The target is a DUF6565 domain-containing protein from Haliscomenobacter, possibly just one domain of it. The site is a helical surface with acidic, basic and hydrophobic side chains.

Target sequence: MRILLLCFCAFFLLHCSERQRMENRKDAYIRSFNKFIERVEKNAPGFTKADWETADEELDQWTGIKRHDIQEALTNEDEAFVNELESRFETAYAQYLKQRILNGIKETVKDAKKEIREGVEDLIEK

The starting 64-residue minibinder: SVEEQLEQSGPGQEETARRILEAVEEYHRRNPFSRIARIAMEALREFIPFLRRRNRRQARRRGQ

In silico complex, binder last:
């Protein structure tokens, strides 16, 4: 009975220590991922196509291997925050791409824009 | 209405973007020196793969 109690206590202490180390790593993950997203949002106005592609590859690391490493420590609140970080990235990248499309359709010549719109409407209605 | 169709999110957005690309490509064939059409085509050809990646990421988030 005394040997079993000592084994139980040692096992319990090891699990508590591992849980604290995991919690610390999860906090570091969230902090660093948030800094990455803030950097993207701050620098986005000057990003080239290559910059966006590099950032998108880095996002895959944040949402893949790096997230998997600390997945067990994420609370529901943590998951919502991390999912919001990914959504902020997607919003910024979408704005860049949509702006390029709209600049290509820019209203400097209304007749050209009207012709493109009519062509799209004809294809959709067929 | 093109601006409205591009702003809609969801599974149909990729198909809408492909249809818009087809229309811009047809316009470009009739107007081969139009820089406006070329720029729009290039941006749409990047946008479609982006939509696929975003849809996969969103599906993953819902599956958690």
């Amino acid at each position: 009975m005394r040997i079993l109690l000592l084994c139980f206590c040692a096992f319990f202490l090891l699990h508590c220590s591992e849980r604290q180390r995991m919690e610390n790593r999860k906090d570091a993950y969230i902090r660093s991922f948030n800094k990455f997203i803030e950097r993207v949002e701050k620098n986005a106005p000057g990003f080239t196509k290559a910059d966006w592609e590099t950032a998108d590859e880095e996002l895959d690391q944040w949402t893949g291997i790096k997230r998997h490493d600390i997945q067990e420590a994420l609370t529901n609140e943590d998951e919502a925050f991390v999912n919001e970080l990914e959504s902020r990235f997607e919003t910024a990248y979408a704005q860049y791409l949509k702006q390029r499309i709209l600049n290509g359709i820019k209203e400097t010549v209304k007749d050209a824009k009207k012709e493109i719109r009519e062509g799209v409407e004809d294809l959709i209605e067929k | 209405s093109v601006e409205e169709q591009l702003e809609q999110s969801g599974p149909g957005q990729e198909e809408t973007a492909r249809r818009i690309l087809e229309a811009v490509e047809e316009y470009h064939r009739r107007n081969p020196f139009s820089r406006i059409a070329r720029i729009a085509m290039e941006a749409l050809r990047e946008f479609i793969p982006f939509l696929r990646r975003r849809n996969r990421r969103q599906a993953r988030r819902r599956g958690q």

All structures and binding outcomes here were predicted by computer, and none was measured in an assay.

## Candidate 1: F47Y

F47Y left predicted binding about level with the start, which remained the running best. On binder helix 3, either ring lay against target Leu97, Lys98 and Ile101, so the added hydroxyl seemed tolerated without contributing much.

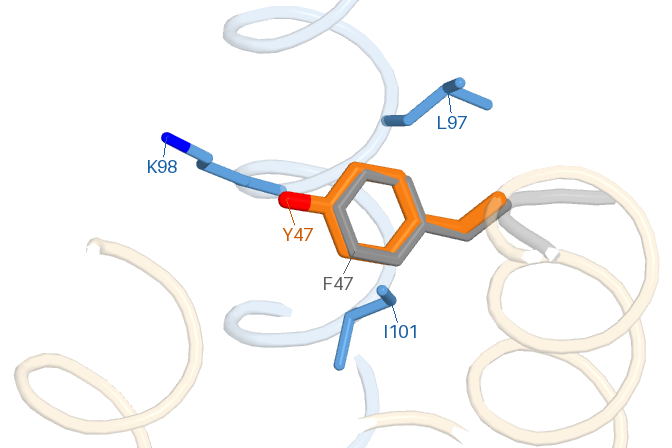
F47Y beside target Leu97, Lys98 and Ile101, with the old side chain gray, the new one orange and target residues blue. Dashes in these pictures mark polar contacts in a single prediction; only those that persist from model to model count as bonds in the text.

## Candidate 2: E7N

E7N came out ahead in the prediction and was kept. This helix 1 position gave up a salt bridge to target Lys98 for a glancing contact, while binder Arg19 reached target Leu123 and Ile124. The shorter, neutral side chain may have let the binder settle more favorably.

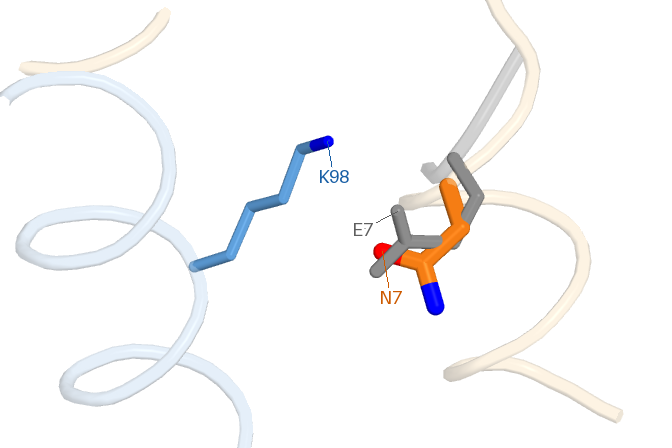
E7N beside target Lys98.

## Candidate 3: L44V

L44V was predicted to diminish binding and was dropped. Both side chains met target Ile101 from helix 3, so the contacts did not explain the loss. Valine's shorter reach or lower helix propensity might have been responsible.

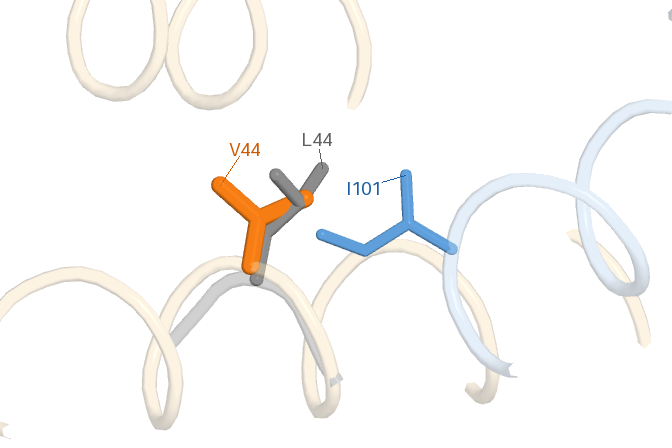
L44V with target Ile101.

## Candidate 4: F33D/F47Y

With F33D/F47Y the modelled interface improved, and both mutations were carried forward. Binder loop position 33 had no stable target contact before or after, and Tyr47 kept phenylalanine's partners. Binder Val2, Ile20 and Ala23 gained contacts with target Ile105, Ile124 and Leu123, respectively, while binder Arg19 lost its own. F47Y had been neutral earlier, which hinted at a role for F33D, but that mutation was never tried alone.

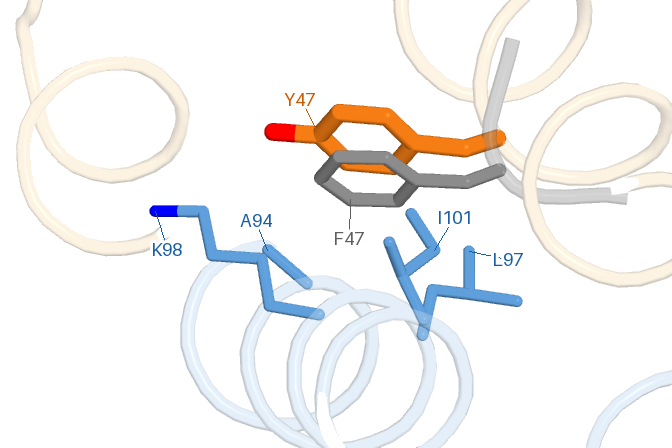
F47Y among target Ala94, Leu97, Lys98 and Ile101.

## Candidate 5: R61E

R61E fell far behind the running best in the prediction. On helix 3, the arginine had formed salt bridges with target Glu86 and Glu90. Glutamate still touched target Asn83 but put a negative charge beside Glu86, probably turning attraction into repulsion.

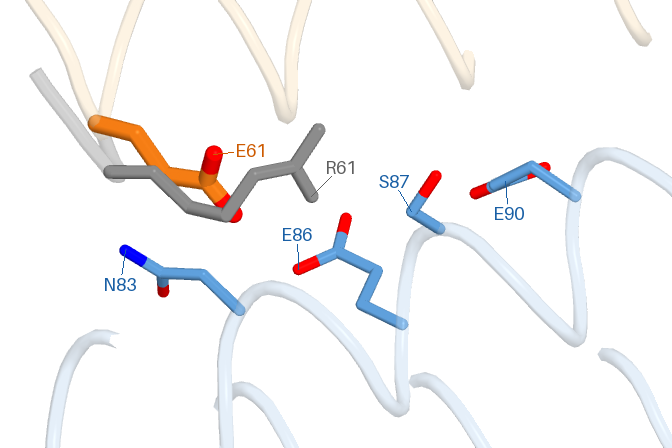
R61E near target Asn83, Glu86, Ser87 and Glu90.

## Candidate 6: Y27D/R60K

Y27D/R60K was less likely to bind, by the model, and was set aside. Binder Asp27, on helix 2, still met target Ile116, though with less nonpolar surface than tyrosine. On helix 3, Lys60 only grazed target Thr63, whereas arginine had paired with target Glu86. Either change could have caused the decline.

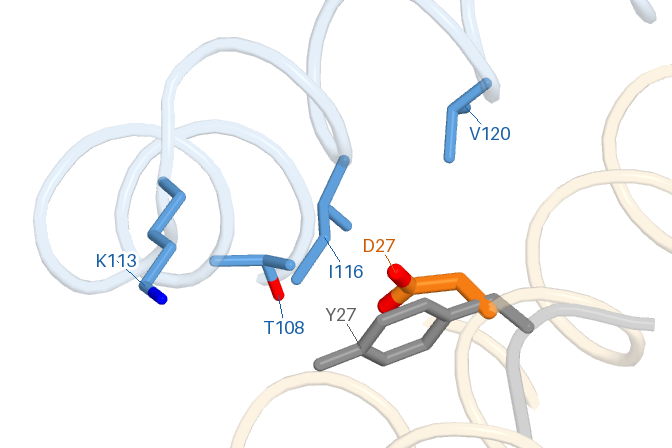
Y27D with target Thr108, Lys113, Ile116 and Val120.

## Candidate 7: L6V

The modelled interface deteriorated with L6V, which was not kept. Leucine had rested against target Ile101 and Leu102, but valine found no lasting partner. Binder Val2, Glu3 and Ile20 lost contacts too, suggesting that leucine's reach helped seat helix 1.

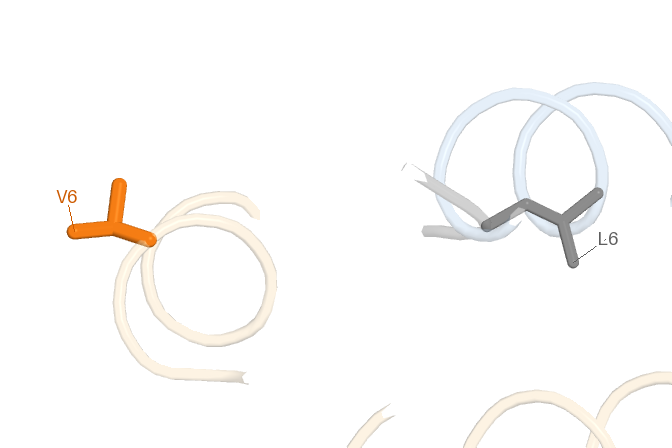
L6V with the old binder laid onto the new pose and no target residue close enough to draw.

## Candidate 8: Y47W

Y47W made little difference to predicted binding, so tyrosine stayed. The larger ring added target Ala94 to the existing partners, while binder Val2 lost target Ile105. There appeared to be room for extra bulk, but no reward for it.

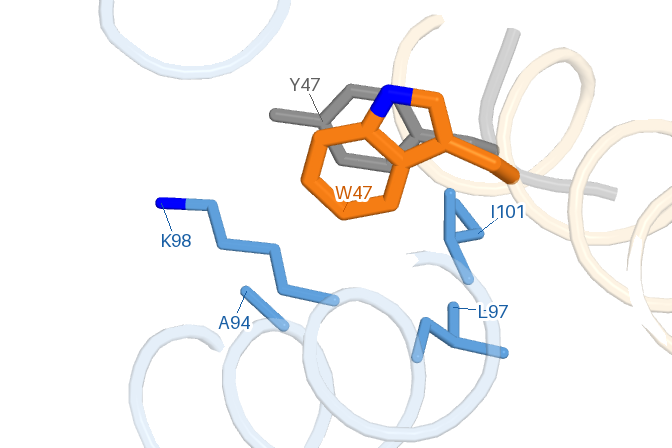
Y47W among target Ala94, Leu97, Lys98 and Ile101.

## Candidate 9: R61H

R61H was predicted to diminish binding sharply and was rejected. Histidine hydrogen-bonded to target Arg67 and Glu86, but arginine's salt bridges disappeared, as did the one from binder Arg57 to Glu86. Together with R61E, this suggested that the acidic patch needed a long, positive side chain.

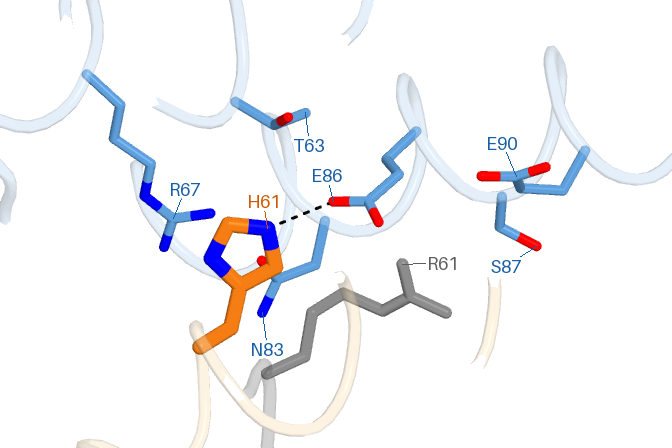
R61H near target Thr63, Arg67, Asn83, Glu86, Ser87 and Glu90.

## Candidate 10: Y27F/E46Y

Y27F/E46Y came out far behind in the prediction and was discarded. Previously, binder Tyr27 had touched target Ile116, and binder Glu46, on helix 3, had bridged target Lys49 and Arg100. The variant could not be placed reliably, leaving no new contacts to interpret or to tell the mutations apart.

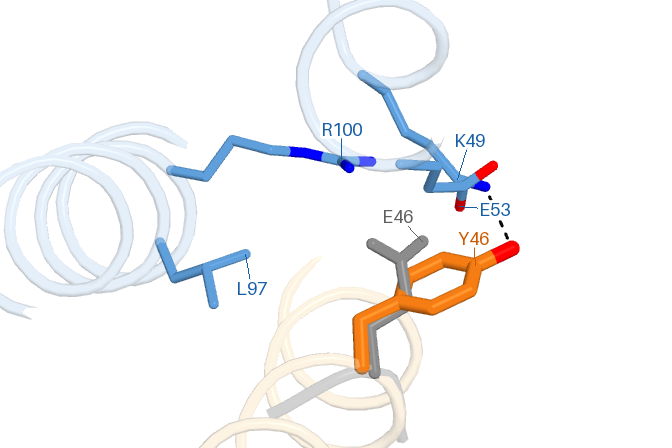
E46Y with target Lys49, Glu53, Leu97 and Arg100.

## Candidate 11: E46N

E46N made the design far less likely to bind, by the model, and glutamate stayed. Asparagine merely brushed target Lys49 and Leu97. Losing the salt bridges probably outweighed a new contact between binder Tyr27 and target Ala112.

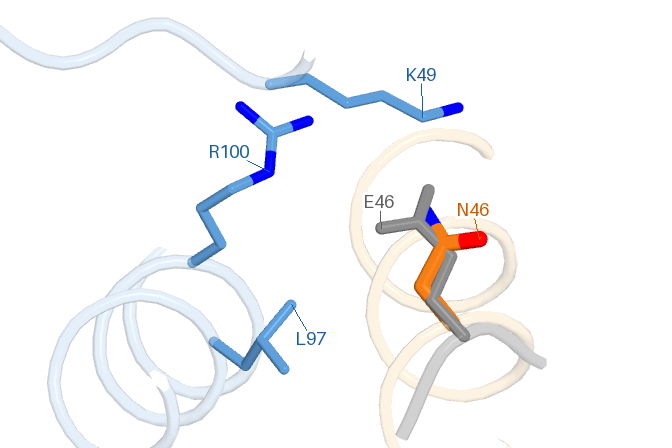
E46N beside target Lys49, Leu97 and Arg100.

## Candidate 12: E46F

Predicted binding dropped steeply with E46F, leaving the running best unchanged. No dependable bound arrangement emerged. Since an amide and an aromatic ring both fared badly here, the likely common cause was the missing negative charge between target Lys49 and Arg100.

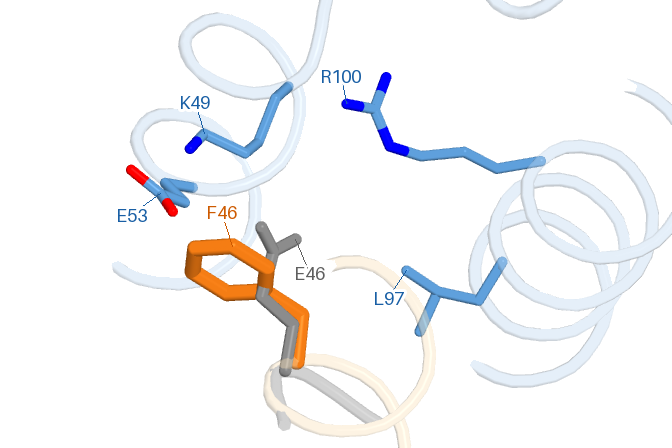
E46F near target Lys49, Glu53, Leu97 and Arg100.

## Candidate 13: R54M

R54M roughly tied with the running best in the prediction and was not adopted. Both side chains leaned on target Glu90 from helix 3, though binder Val2 lost target Ile105. This arginine had formed no salt bridge, perhaps explaining why its charge was dispensable.

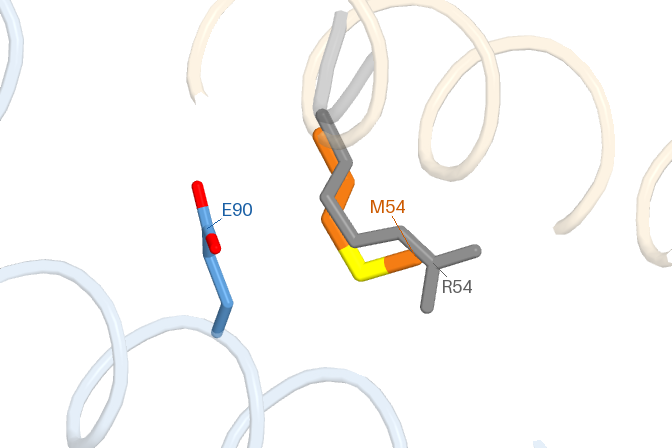
R54M beside target Glu90.

## Candidate 14: N7E

The reversal N7E came out behind in the prediction, so asparagine remained. The salt bridge to target Lys98 returned, while binder Ala23 lost target Leu123. As in candidate 2, that charge pair apparently mattered less than the overall fit.

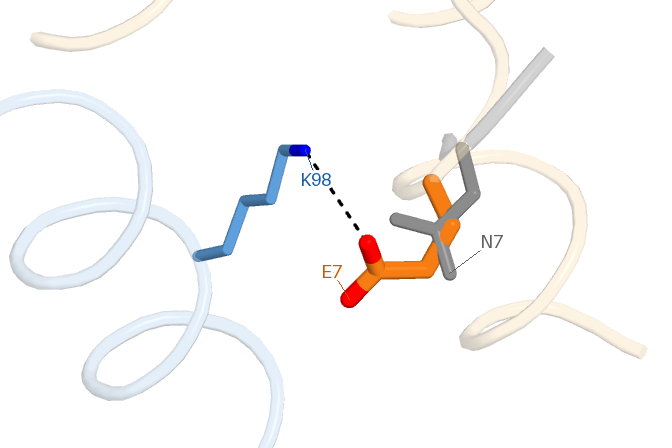
N7E with target Lys98.

## Candidate 15: I36G

I36G was predicted to boost binding and became the running best. Early in helix 3, isoleucine had contacted target Gly104, Glu107, Thr108 and Asp111, whereas glycine only skimmed the surface. Binder Arg35 gained a salt bridge to Glu107, and Thr108 gained a contact with binder Tyr27 and a hydrogen bond to the backbone of binder Ala37. Removing bulk plausibly let the helices approach more closely, although binder Ile20 lost target Ile124.

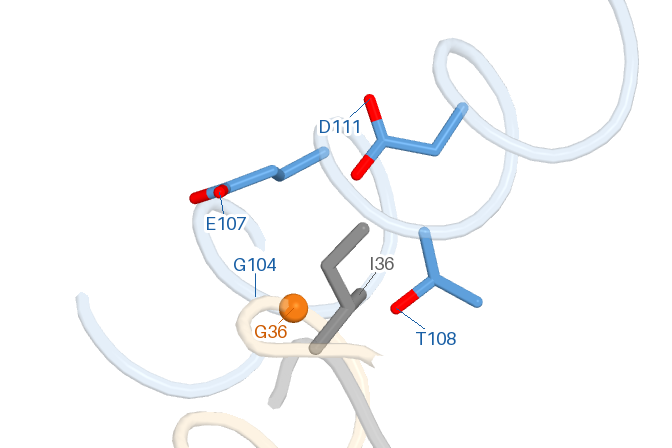
I36G facing target Gly104, Glu107, Thr108 and Asp111.

## Candidate 16: A37N

The modelled interface held steady with A37N, and alanine was retained. The hydrogen bond to target Thr108 persisted, presumably because it used the helix 3 backbone and needed no particular side chain.

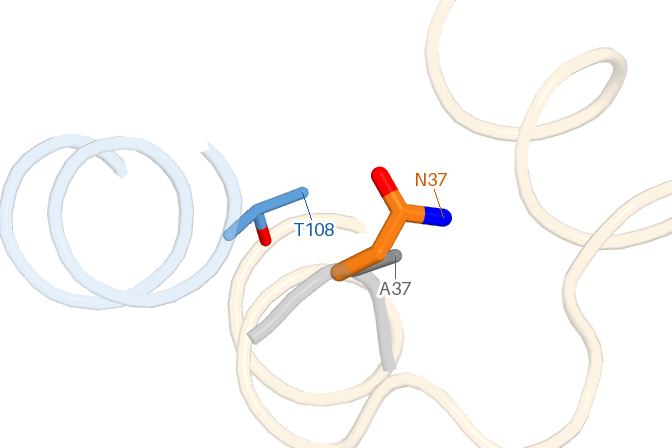
A37N beside target Thr108.

## Candidate 17: Q64R

Q64R was about as likely to bind as the running best, by the model, and was not kept. The binder's last residue traded a hydrogen bond with target Arg67 for a like charge near it. A mobile chain end may have softened the repulsion.

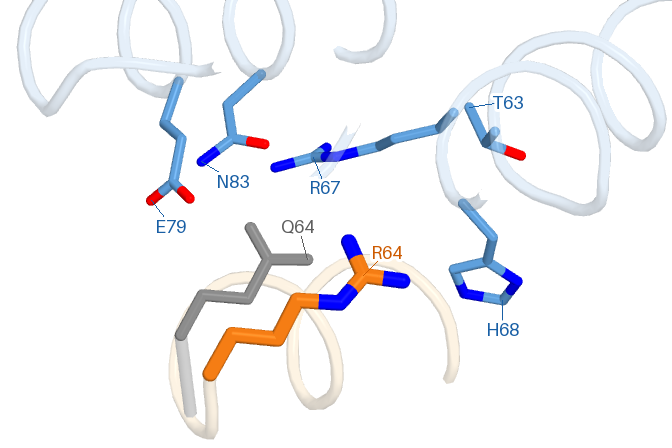
Q64R near target Thr63, Arg67, His68, Glu79 and Asn83.

## Candidate 18: L44M/F50Q

With L44M/F50Q the modelled interface deteriorated severely, and neither mutation was retained. On helix 3, Met44 still met target Ile101, while Gln50 kept target Tyr93 and Leu97 but lost Glu90 and Ala94. Binder Leu6 gained a backbone hydrogen bond to target Lys98. Losing the ring was a plausible cause, but neither mutation was tried alone.

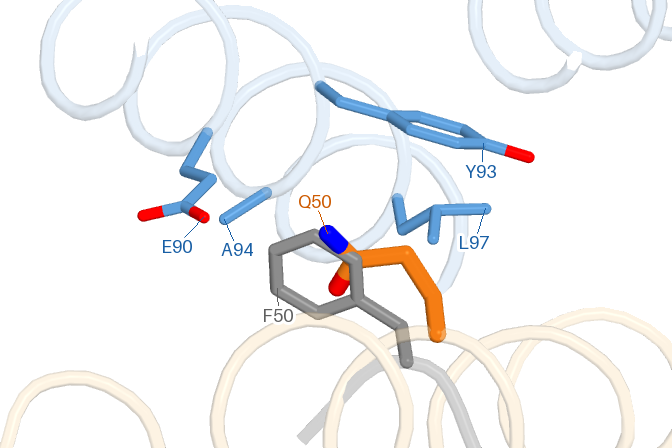
F50Q among target Glu90, Tyr93, Ala94 and Leu97.

## The overall best and what the target wants

Candidate 15, carrying E7N/F33D/I36G/F47Y, was the overall best. It came out far ahead of the start in the prediction, with a confidently modelled interface.

Its sequence: SVEEQLNQSGPGQEETARRILEAVEEYHRRNPDSRGARIAMEALREYIPFLRRRNRRQARRRGQ

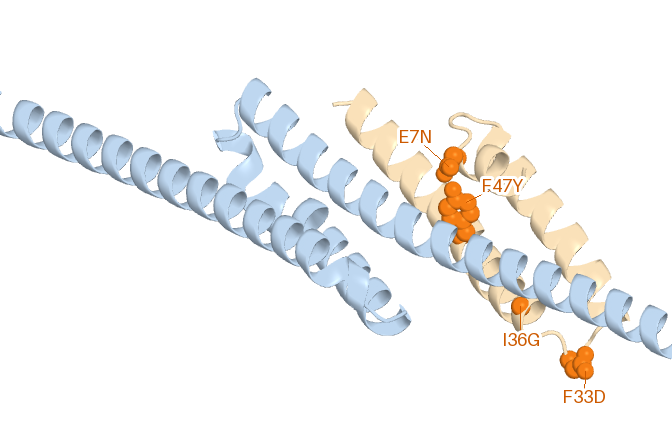
The whole final complex, with the target pale blue, the binder pale orange and side chains differing from the start as orange spheres.

The predictions favored a binder whose helix 3 matched the target's charges: Glu46 facing target Lys49 and Arg100, and Arg61 facing target Glu86 and Glu90. Binder Arg53, Arg57 and Arg60 also formed salt bridges, though none was varied alone. Hydrophobic contact came from binder Leu6 and Leu44 against target Ile101, an aromatic ring at binder position 47 (Phe, Tyr or Trp), and binder Phe50.

On the binder, the model also preferred glycine to isoleucine at 36 and asparagine to glutamate at 7, while 37, 54 and 64 tolerated the mutations tried. The changes to avoid, by these predictions, were removing the charge at 46, removing or reversing it at 61, shortening either interface leucine to valine, and possibly replacing the ring at 50 with a polar side chain.